# Minibinder designs against an Enterobacteriaceae site-specific integrase

Target sequence: MAKADELTFADFLSINSRLRQVSDTWADLWVSIYYTQLSVGKLVALRFEDISESGSPLKKSGIIHLLAENPVRHIIQKRRSLYPEDEFIFQSHSNRVKSIAKPVTVVAFNQALRDIAKYVTDKSVSSNSARRVQNIIHKAA

Starting binder sequence: SMTIAEKLEEAVEAFKKSDKESPDAYIKVLDQFSEILFGEGGEDLSEDQKAERFMDLLDLADLLIEGDEEKLMKKVEEVGEKYEKQ

This is the structural model for those sequences.
């Protein structure tokens, strides 16, 4: 049974799929928060230049080192392949001027989550909700 | 007992008979997929094995909401065959 402030795993999946219908970048960001347990603010600031082609860190930041041992590295490698010209790992592709690389914004992401989550759950959903997902394997830890 | 593919197919068939416009029907089938892939022996999976099953679960959820039955059933068979060999 999920705790009162947790998303069920099914709700987490449903939100991800609905996000992907409008933005693969938002969907990947949602899953990346789950994998890393990092704040969305830290994730949107990540650039590909901080990480090697294998997903290993090129900087000694604790956040960058976390990525090398985390399943999020698979998302990062996928996004580098799909978007070889992107500067940010979670770059916005909705801008009207393509000469300036910008990450997706936290405000827009949280608004998208609020809009989508009303079709999925009665709970209030924000980017932080991806950090409070019911463990799919319900064994004590 | 039923194979993983057969369990997944049964869940899809039940979803097809439900009110597909209902959010509850969609959530129910996702719960069923999660239980099938992680409910038995999930604690014994390595981190790489868990990540692979999670990625397949995300793909299944996406295909379910897209509504392309042929792609969904093909993925169900692929997932079932992959994990019956593990």
């Amino acid at each position: 049974m999920a705790k009162a402030d947790e998303l069920t795993f099914a709700d987490f999946l449903s939100i991800n799929s609905r996000l992907r219908q409008v933005s693969d970048t938002w969907a990947d960001l949602w899953v990346s928060i789950y994998y890393t347990q990092l704040s969305v603010g830290k994730l949107v600031a990540l650039r590909f230049e901080d990480i090697s082609e294998s997903g290993s860190p090129l900087k000694k930041s604790g956040i960058i080192h976390l990525l090398a041992e985390n399943p999020v590295r698979h998302i990062i490698q996928k996004r580098r392949s799909l978007y070889p010209e992107d500067e940010f790992i979670f770059q916005s592709h909705s801008n009207r001027v393509k000469s300036i690389a910008k990450p997706v914004t936290v405000v827009a992401f949280n608004q998208a989550l609020r809009d989508i989550a009303k079709y999925v759950t009665d709970k209030s959903v924000s980017s932080n909700s991806a950090r409070r997902v019911q463990n799919i394997i319900h064994k004590a830890a | 007992s039923m194979t993983i593919a057969e369990k997944l197919e049964e869940a899809v068939e039940a979803f097809k008979k439900s009110d597909k416009e209902s959010p509850d029907a969609y959530i129910k089938v996702l719960d069923q997929f999660s239980e099938i892939l992680f409910g038995e022996g999930g604690e014994d999976l390595s981190e790489d094995q868990k990540a692979e099953r999670f990625m397949d679960l995300l793909d299944l959820a996406d295909l379910l909401i897209e509504g392309d039955e042929e792609k969904l059933m093909k993925k169900v068979e692929e997932v079932g065959e992959k994990y019956e060999k593990q």

All structures and binding effects described here come from computational prediction, not from experiment.

## Design 1: L30I + A61I

The binder mutations L30I + A61I are predicted to diminish binding relative to the starting design. L30 originally rests against target A10, L13 and S14, while A61 forms a backbone hydrogen bond with target S17. The mutant cannot be placed reliably. Isoleucine branches close to the backbone and may fit poorly at either site. The starting design remains the current lead.

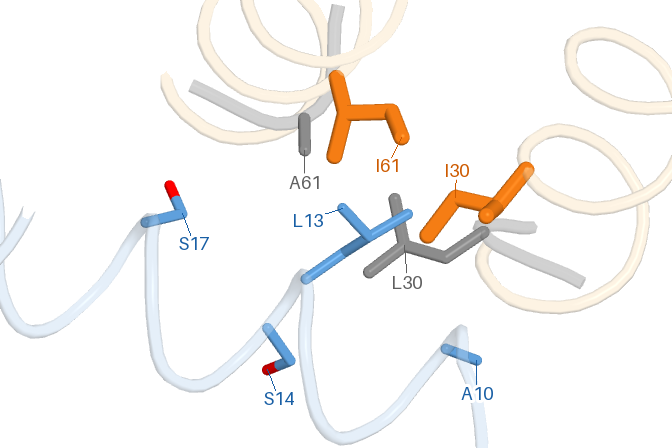
L30I + A61I near target A10, L13, S14 and S17, with old side chains in gray, new ones in orange and target residues in blue. Here and below, any dashes link polar atoms that lie close in one sampled model; some don't hold up in repeat predictions, and the text doesn't count them.

## Design 2: L57V + L58Q

With L57V + L58Q, predicted binding is essentially unchanged. In the current lead, L57 touches target F9 and L13, and L58 touches target L13, N16 and V31. The mutant docks differently, with V57 making no consistent contact and Q58 hydrogen-bonding to target R20. The tie therefore says little about how these residues suit the original arrangement, and neither is kept.

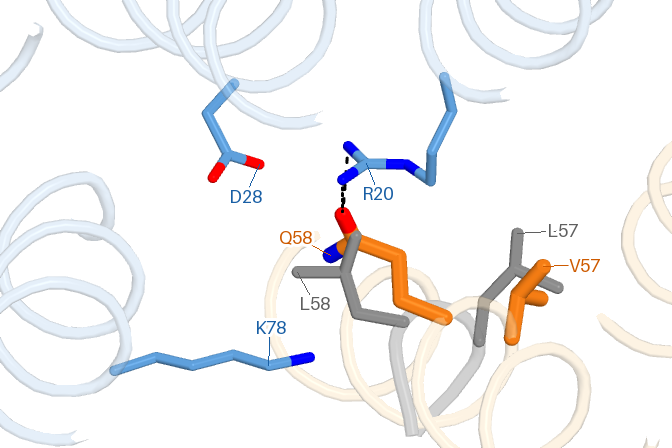
L57V + L58Q with target R20, D28 and K78, the old binder superimposed on the new pose.

## Design 3: L58N

L58N alone gives a much poorer predicted binder. The leucine contacts with target L13, N16 and V31 give way to an uncertain placement. Asparagine is shorter and polar, and probably cannot fill this largely nonpolar site. L58 stays.

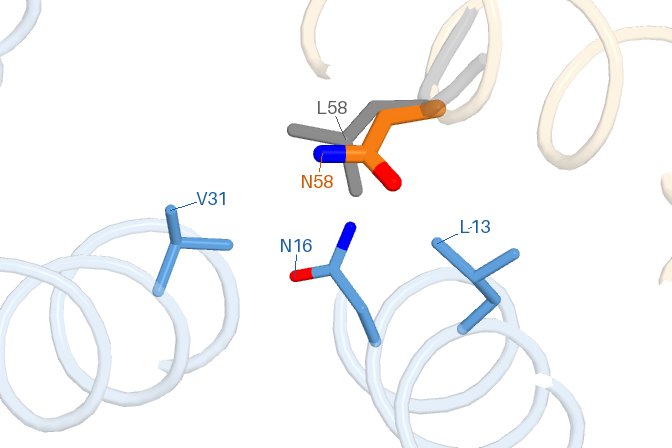
L58N superimposed on the earlier pose, beside target L13, N16 and V31.

## Design 4: A61S

A61S is predicted to boost binding greatly. Alanine can hydrogen-bond to target S17 only through its backbone, whereas serine bonds to both S17 and the backbone of target L13. Binder M55 also gains contact with target Y35. The hydroxyl likely satisfies nearby polar groups while adding very little bulk. This design becomes the current lead.

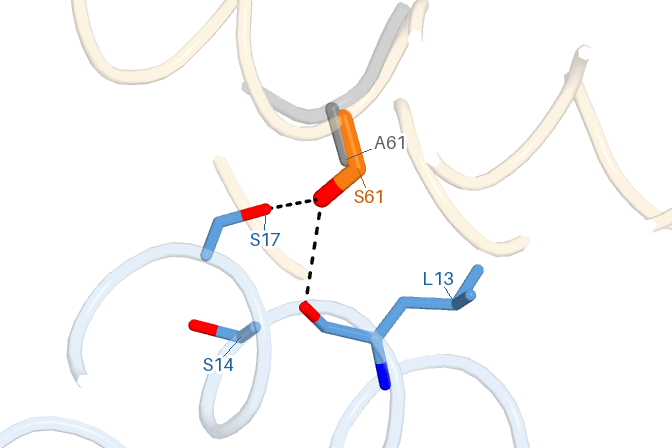
A61S beside target L13, S14 and S17.

## Design 5: L30I + L57W

Predicted binding is sharply reduced by L30I + L57W. Both leucines normally meet target L13, with L30 also reaching A10 and S14, and L57 reaching F9. No dependable binding geometry emerges for the mutant. The large tryptophan may crowd this patch, although L30I, shared with design 1, could also be responsible. Both leucines are retained.

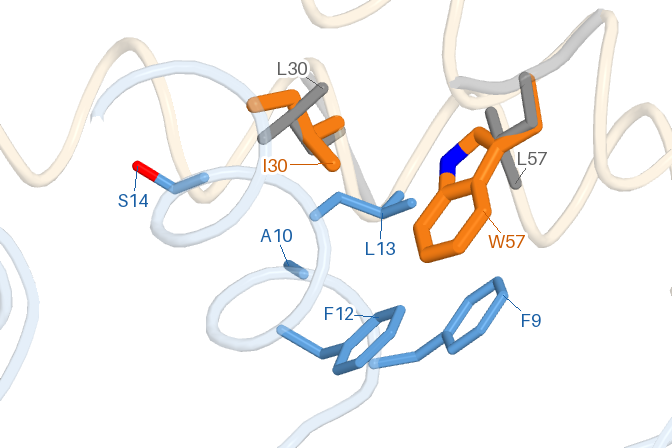
L30I + L57W overlaid on the earlier pose, with target F9, A10, F12, L13 and S14.

## Design 6: S34T + E47S

The S34T + E47S design is predicted to bind far more tightly. Binder residue 34 contacts target F9 before and after, while residue 47 loses a marginal contact with target H138. Binder M55 shifts from target Y35 to P71. Threonine's extra methyl group may fit more snugly against F9, but the contacts do not readily explain so large a gain, and neither mutation can be credited alone. Both enter the current lead.

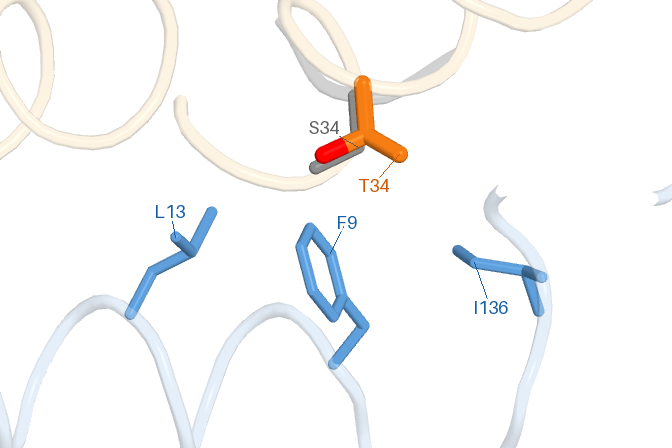
S34T with target F9, L13 and I136.

## Design 7: F54T + S61G

F54T + S61G is predicted to diminish binding severely. Binder F54 spans a hydrophobic patch formed by target F9, F12, V31, Y34, P71 and I137, and binder S61 hydrogen-bonds to target L13 and S17. The mutant's position is unresolved. Threonine presumably leaves much of the patch uncovered, while glycine removes the hydroxyl and may loosen the helix. The current lead stands.

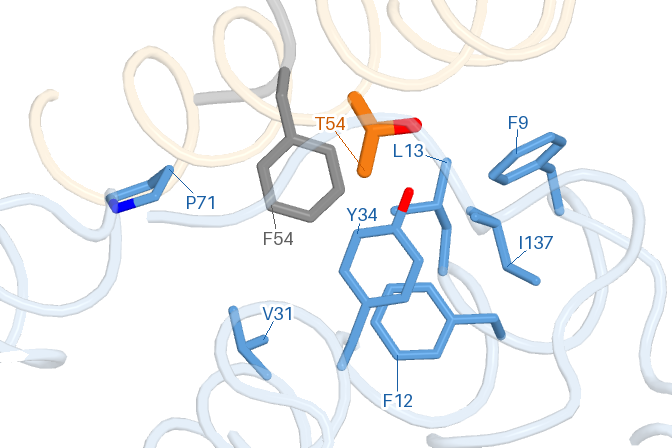
F54T among target F9, F12, L13, V31, Y34, P71 and I137.

## Design 8: T34Y + K50N

Combining T34Y + K50N yields a far poorer predicted binder. The new tyrosine still meets target F9, and residue 50 trades a faint contact with target H138 for one with I137. Binder D48 gains a salt bridge to target R73, and L58 touches target L13, but F54 loses target V31 and M55 loses target P71. The bulky ring may disturb neighboring packing, though K50N could contribute. The pair is dropped.

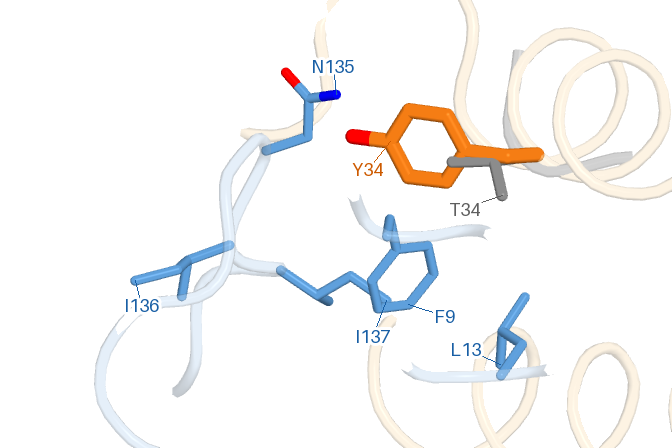
T34Y with target F9, L13, N135, I136 and I137.

## Design 9: F38S

With F38S, the binder is predicted to bind much more weakly. Serine still touches target I137, as phenylalanine does, but offers far less nonpolar surface. Although binder L58 gains target L13, F54 loses target V31 and I137, and M55 loses target P71. The ring at position 38 thus appears to support packing beyond its own contact, and it is retained.

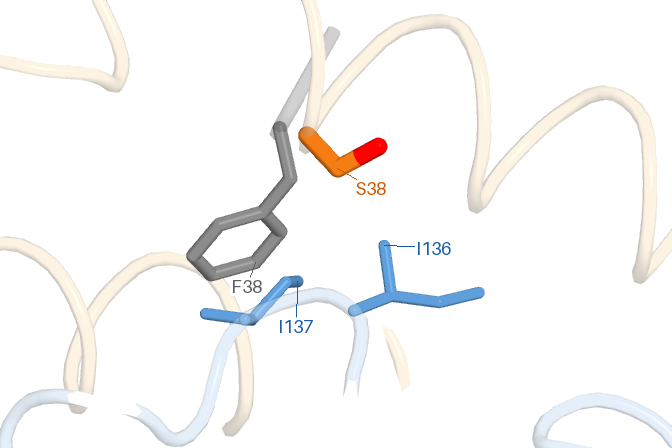
F38S beside target I136 and I137.

## Design 10: L58Q + S61T

For L58Q + S61T, predicted binding is greatly reduced. In the current lead, L58 lies against target V31, and S61 hydrogen-bonds to target L13 and S17. The mutant has no credible docking arrangement. Glutamine, tolerated in design 2 with a different pose, may be too polar for this one, and threonine's methyl group may crowd position 61. Neither is adopted.

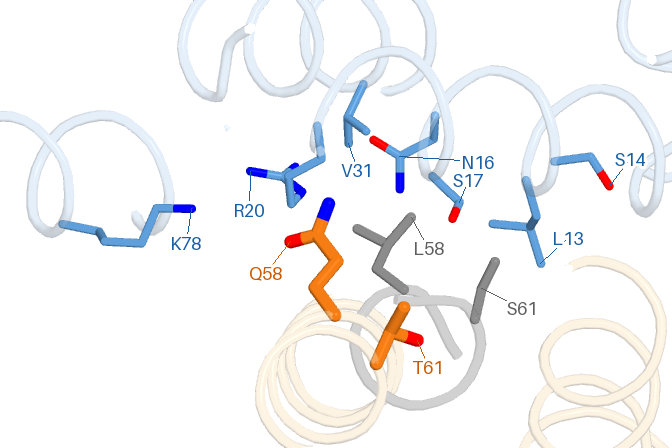
L58Q + S61T with target L13, S14, N16, S17, R20, V31 and K78.

## Design 11: D44K + M55F

D44K + M55F produces a better predicted binder. Residue 44 lies in a binder loop and makes no lasting target contact in either form. M55 touches target P71 and H74, whereas F55 sits against Y35, H74 and I75. Binder D48 also forms a salt bridge with target R73, and L58 gains target N16. An aromatic ring plausibly suits this aromatic and aliphatic surface, but the charge reversal at position 44 may also help. The design takes over as the current lead.

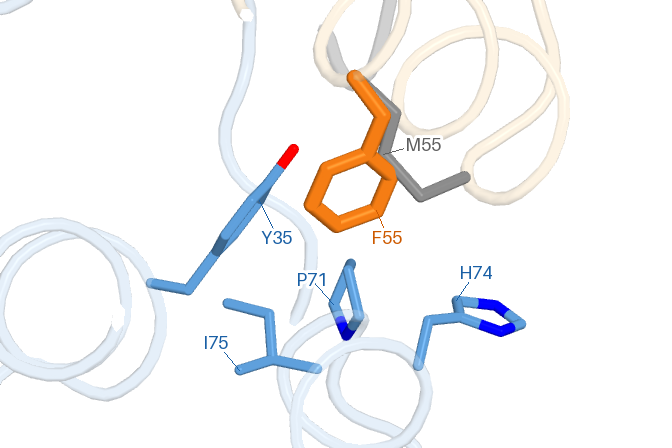
M55F with target Y35, P71, H74 and I75.

## Design 12: F54K + I65V

Introducing F54K + I65V is predicted to diminish binding drastically. F54 normally fills the hydrophobic patch around target F9, F12 and Y35, and I65 lies along target S17, R18 and Q21. Neither replacement holds a consistent contact. The binder shifts, and Y26, T34 and D48 lose their target partners. The cost of burying a charge in that patch is a likely cause, although the shorter valine may add to it. The current lead is kept.

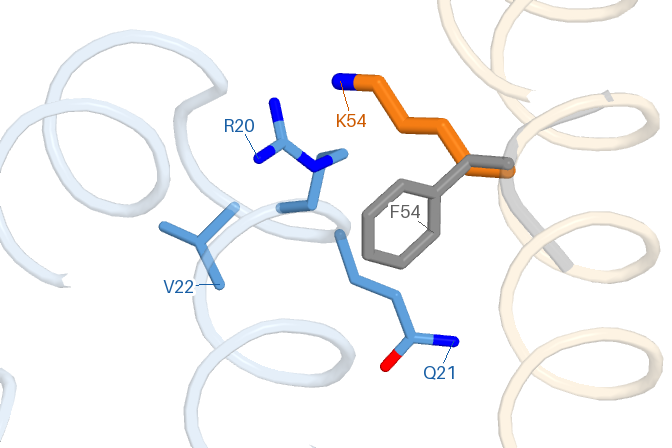
F54K with target R20, Q21 and V22, the old binder superimposed on the new pose.

## Design 13: P23F + L57K

The P23F + L57K mutant is predicted to bind far more weakly. P23 only grazes target Y119, while L57 is seated on target F9 and L13. The mutant cannot be positioned with confidence. A charged lysine probably suits those nonpolar partners badly, though an effect of replacing the proline cannot be excluded. Neither mutation goes forward.

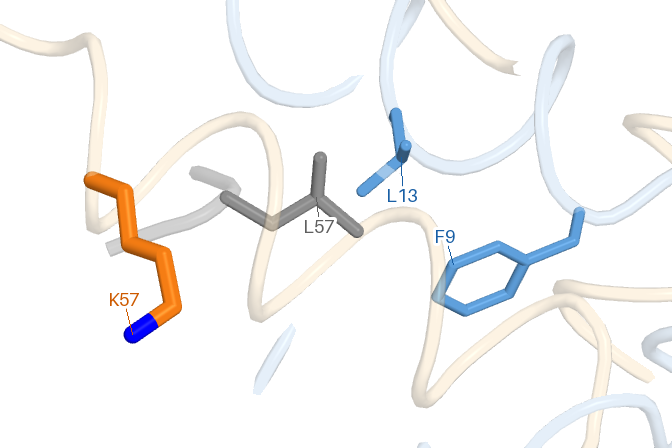
L57K overlaid on the earlier pose, next to target F9 and L13.

## Design 14: F55D + I65A

Predicted binding is strongly reduced with F55D + I65A. The packing of F55 against target Y35, H74 and I75 is replaced by an aspartate hydrogen bond to Y35. Likewise, A65 makes only a backbone hydrogen bond to target Q21, where isoleucine covers S17, R18 and Q21. Binder S61 and D62 gain hydrogen bonds, but the D48 salt bridge disappears. The new polar contacts apparently cannot make up for the lost packing, and the pair is set aside.

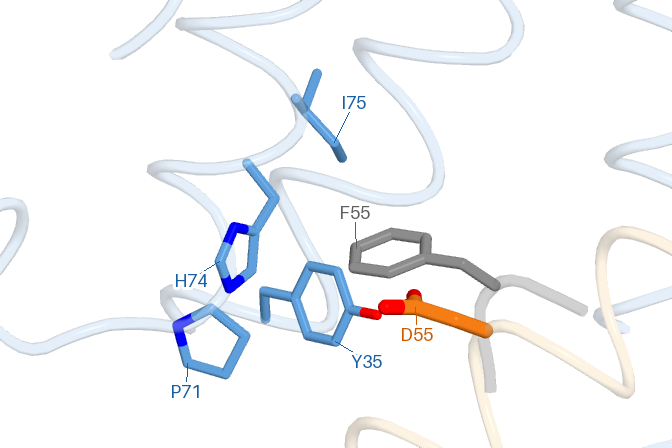
F55D with target Y35, P71, H74 and I75.

## Design 15: D31A + A51L

D31A + A51L gives a poorer predicted binder. Binder residue 31 just brushes target A10 in both forms. L51 keeps alanine's contact with target P71 and adds Y35, but binder F55 loses target Y35 and I75, and D48 loses its salt bridge to target R73. The larger leucine may compete with F55 for space, though D31A is not tested separately. The current lead does not change.

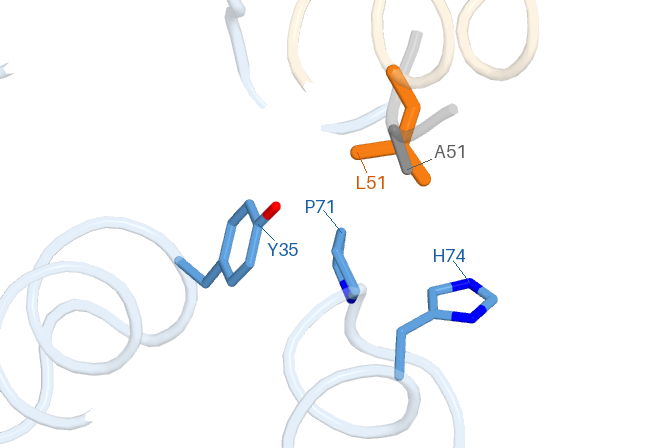
A51L beside target Y35, P71 and H74.

## Design 16: F54W + I65K

With F54W + I65K, predicted binding is heavily reduced. No reliable placement replaces the fit of F54 among target F9, F12, V31, Y34, Y35 and I137, or that of I65 along target S17, R18 and Q21. Tryptophan may be too large for a site that phenylalanine already fills, and lysine may be repelled by R18. Both mutations are discarded.

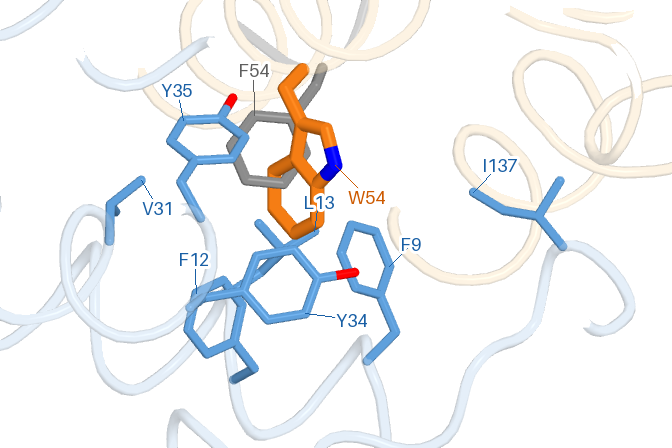
F54W among target F9, F12, L13, V31, Y34, Y35 and I137.

## Design 17: Y26W + D48G

Y26W + D48G is predicted to diminish binding substantially. Y26 rests on target S14, whereas W26 only skims target R18. Glycine removes the salt bridge from D48 to target R73 and may destabilize the helix. Binder D62 gains a hydrogen bond to target N16, but L58 loses contact with that residue. Either mutation could account for the decline, and neither is kept.

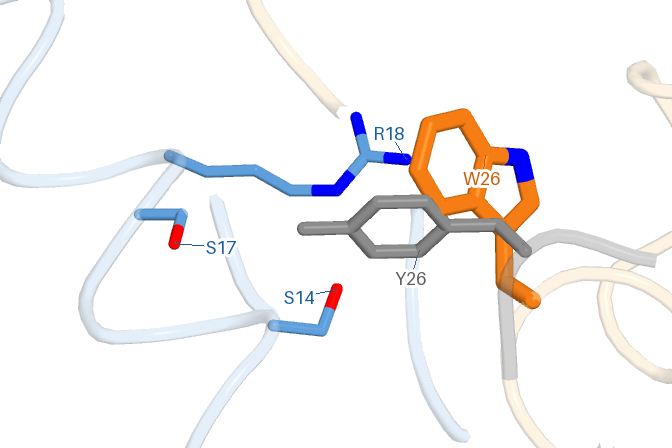
Y26W with target S14, S17 and R18.

## Design 18: T34V

On its own, T34V makes a much poorer predicted binder. Valine resembles threonine in shape and still contacts target F9. Binder F38 gains target I136 and L58 gains target L13, while F54 loses target I137. These modest shifts do not explain the size of the effect. The threonine hydroxyl may matter, although it shows no hydrogen bond to the target. T34 is retained.

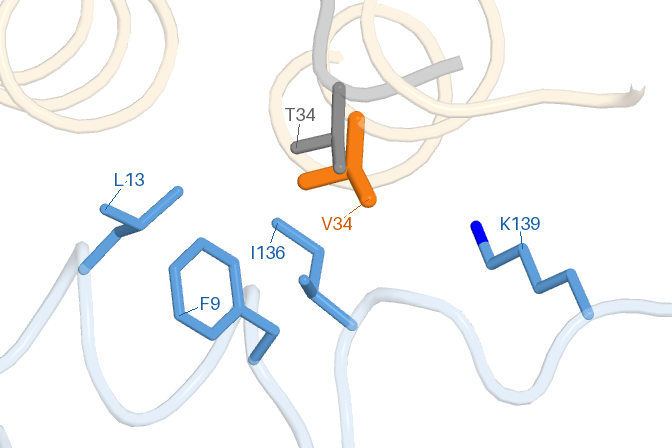
T34V with target F9, L13, I136 and K139.

## Final design

The best overall is design 11, which carries S34T + D44K + E47S + M55F + A61S. It is predicted to bind far more tightly than the starting design, and its interface is modelled with confidence.

Final binder sequence: SMTIAEKLEEAVEAFKKSDKESPDAYIKVLDQFTEILFGEGGEKLSSDQKAERFFDLLDLSDLLIEGDEEKLMKKVEEVGEKYEKQ

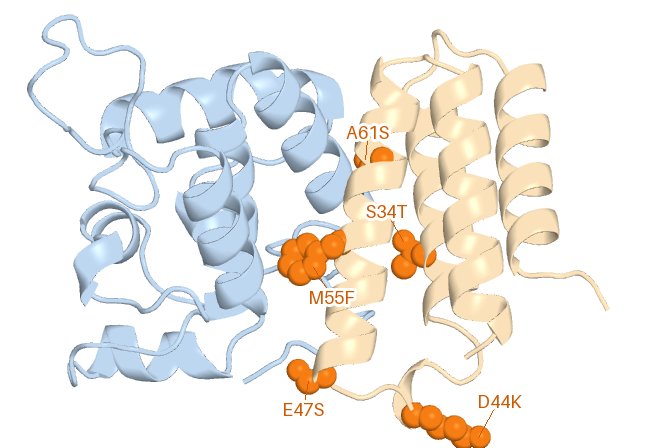
The final complex, with the target in pale blue, the binder in pale orange and side chains that differ from the start as orange spheres.

## What the predictions favor

The predictions favor a closely fitted hydrophobic core presented by the binder's second and third helices. F54 is central, covering target F9, F12, V31, Y34, Y35 and I137. Around it, leucines at binder positions 30, 57 and 58 meet the target surface near F9, L13 and V31, while F38 lies on target I137 and F55 on target Y35, H74 and I75. Binder Y26 and I65 extend the packing along the target helix bearing S14 and R18.

Small residues are favored at three binder positions: serine at 61 to hydrogen-bond with target S17, threonine at 34 beside target F9, and alanine at 51 against target P71. Binder D48 and D62 supply salt bridges to target R73 and R20, respectively.

The changes to avoid are charged or small polar residues in the core, tryptophan at 54 or 57, extra bulk at 34, 51 or 61, and loss of the hydroxyl at 34. Support is firmest for S61, T34, F38 and L58, each examined through a single mutation. The other preferences are inferred from paired mutations or from modelled contacts alone.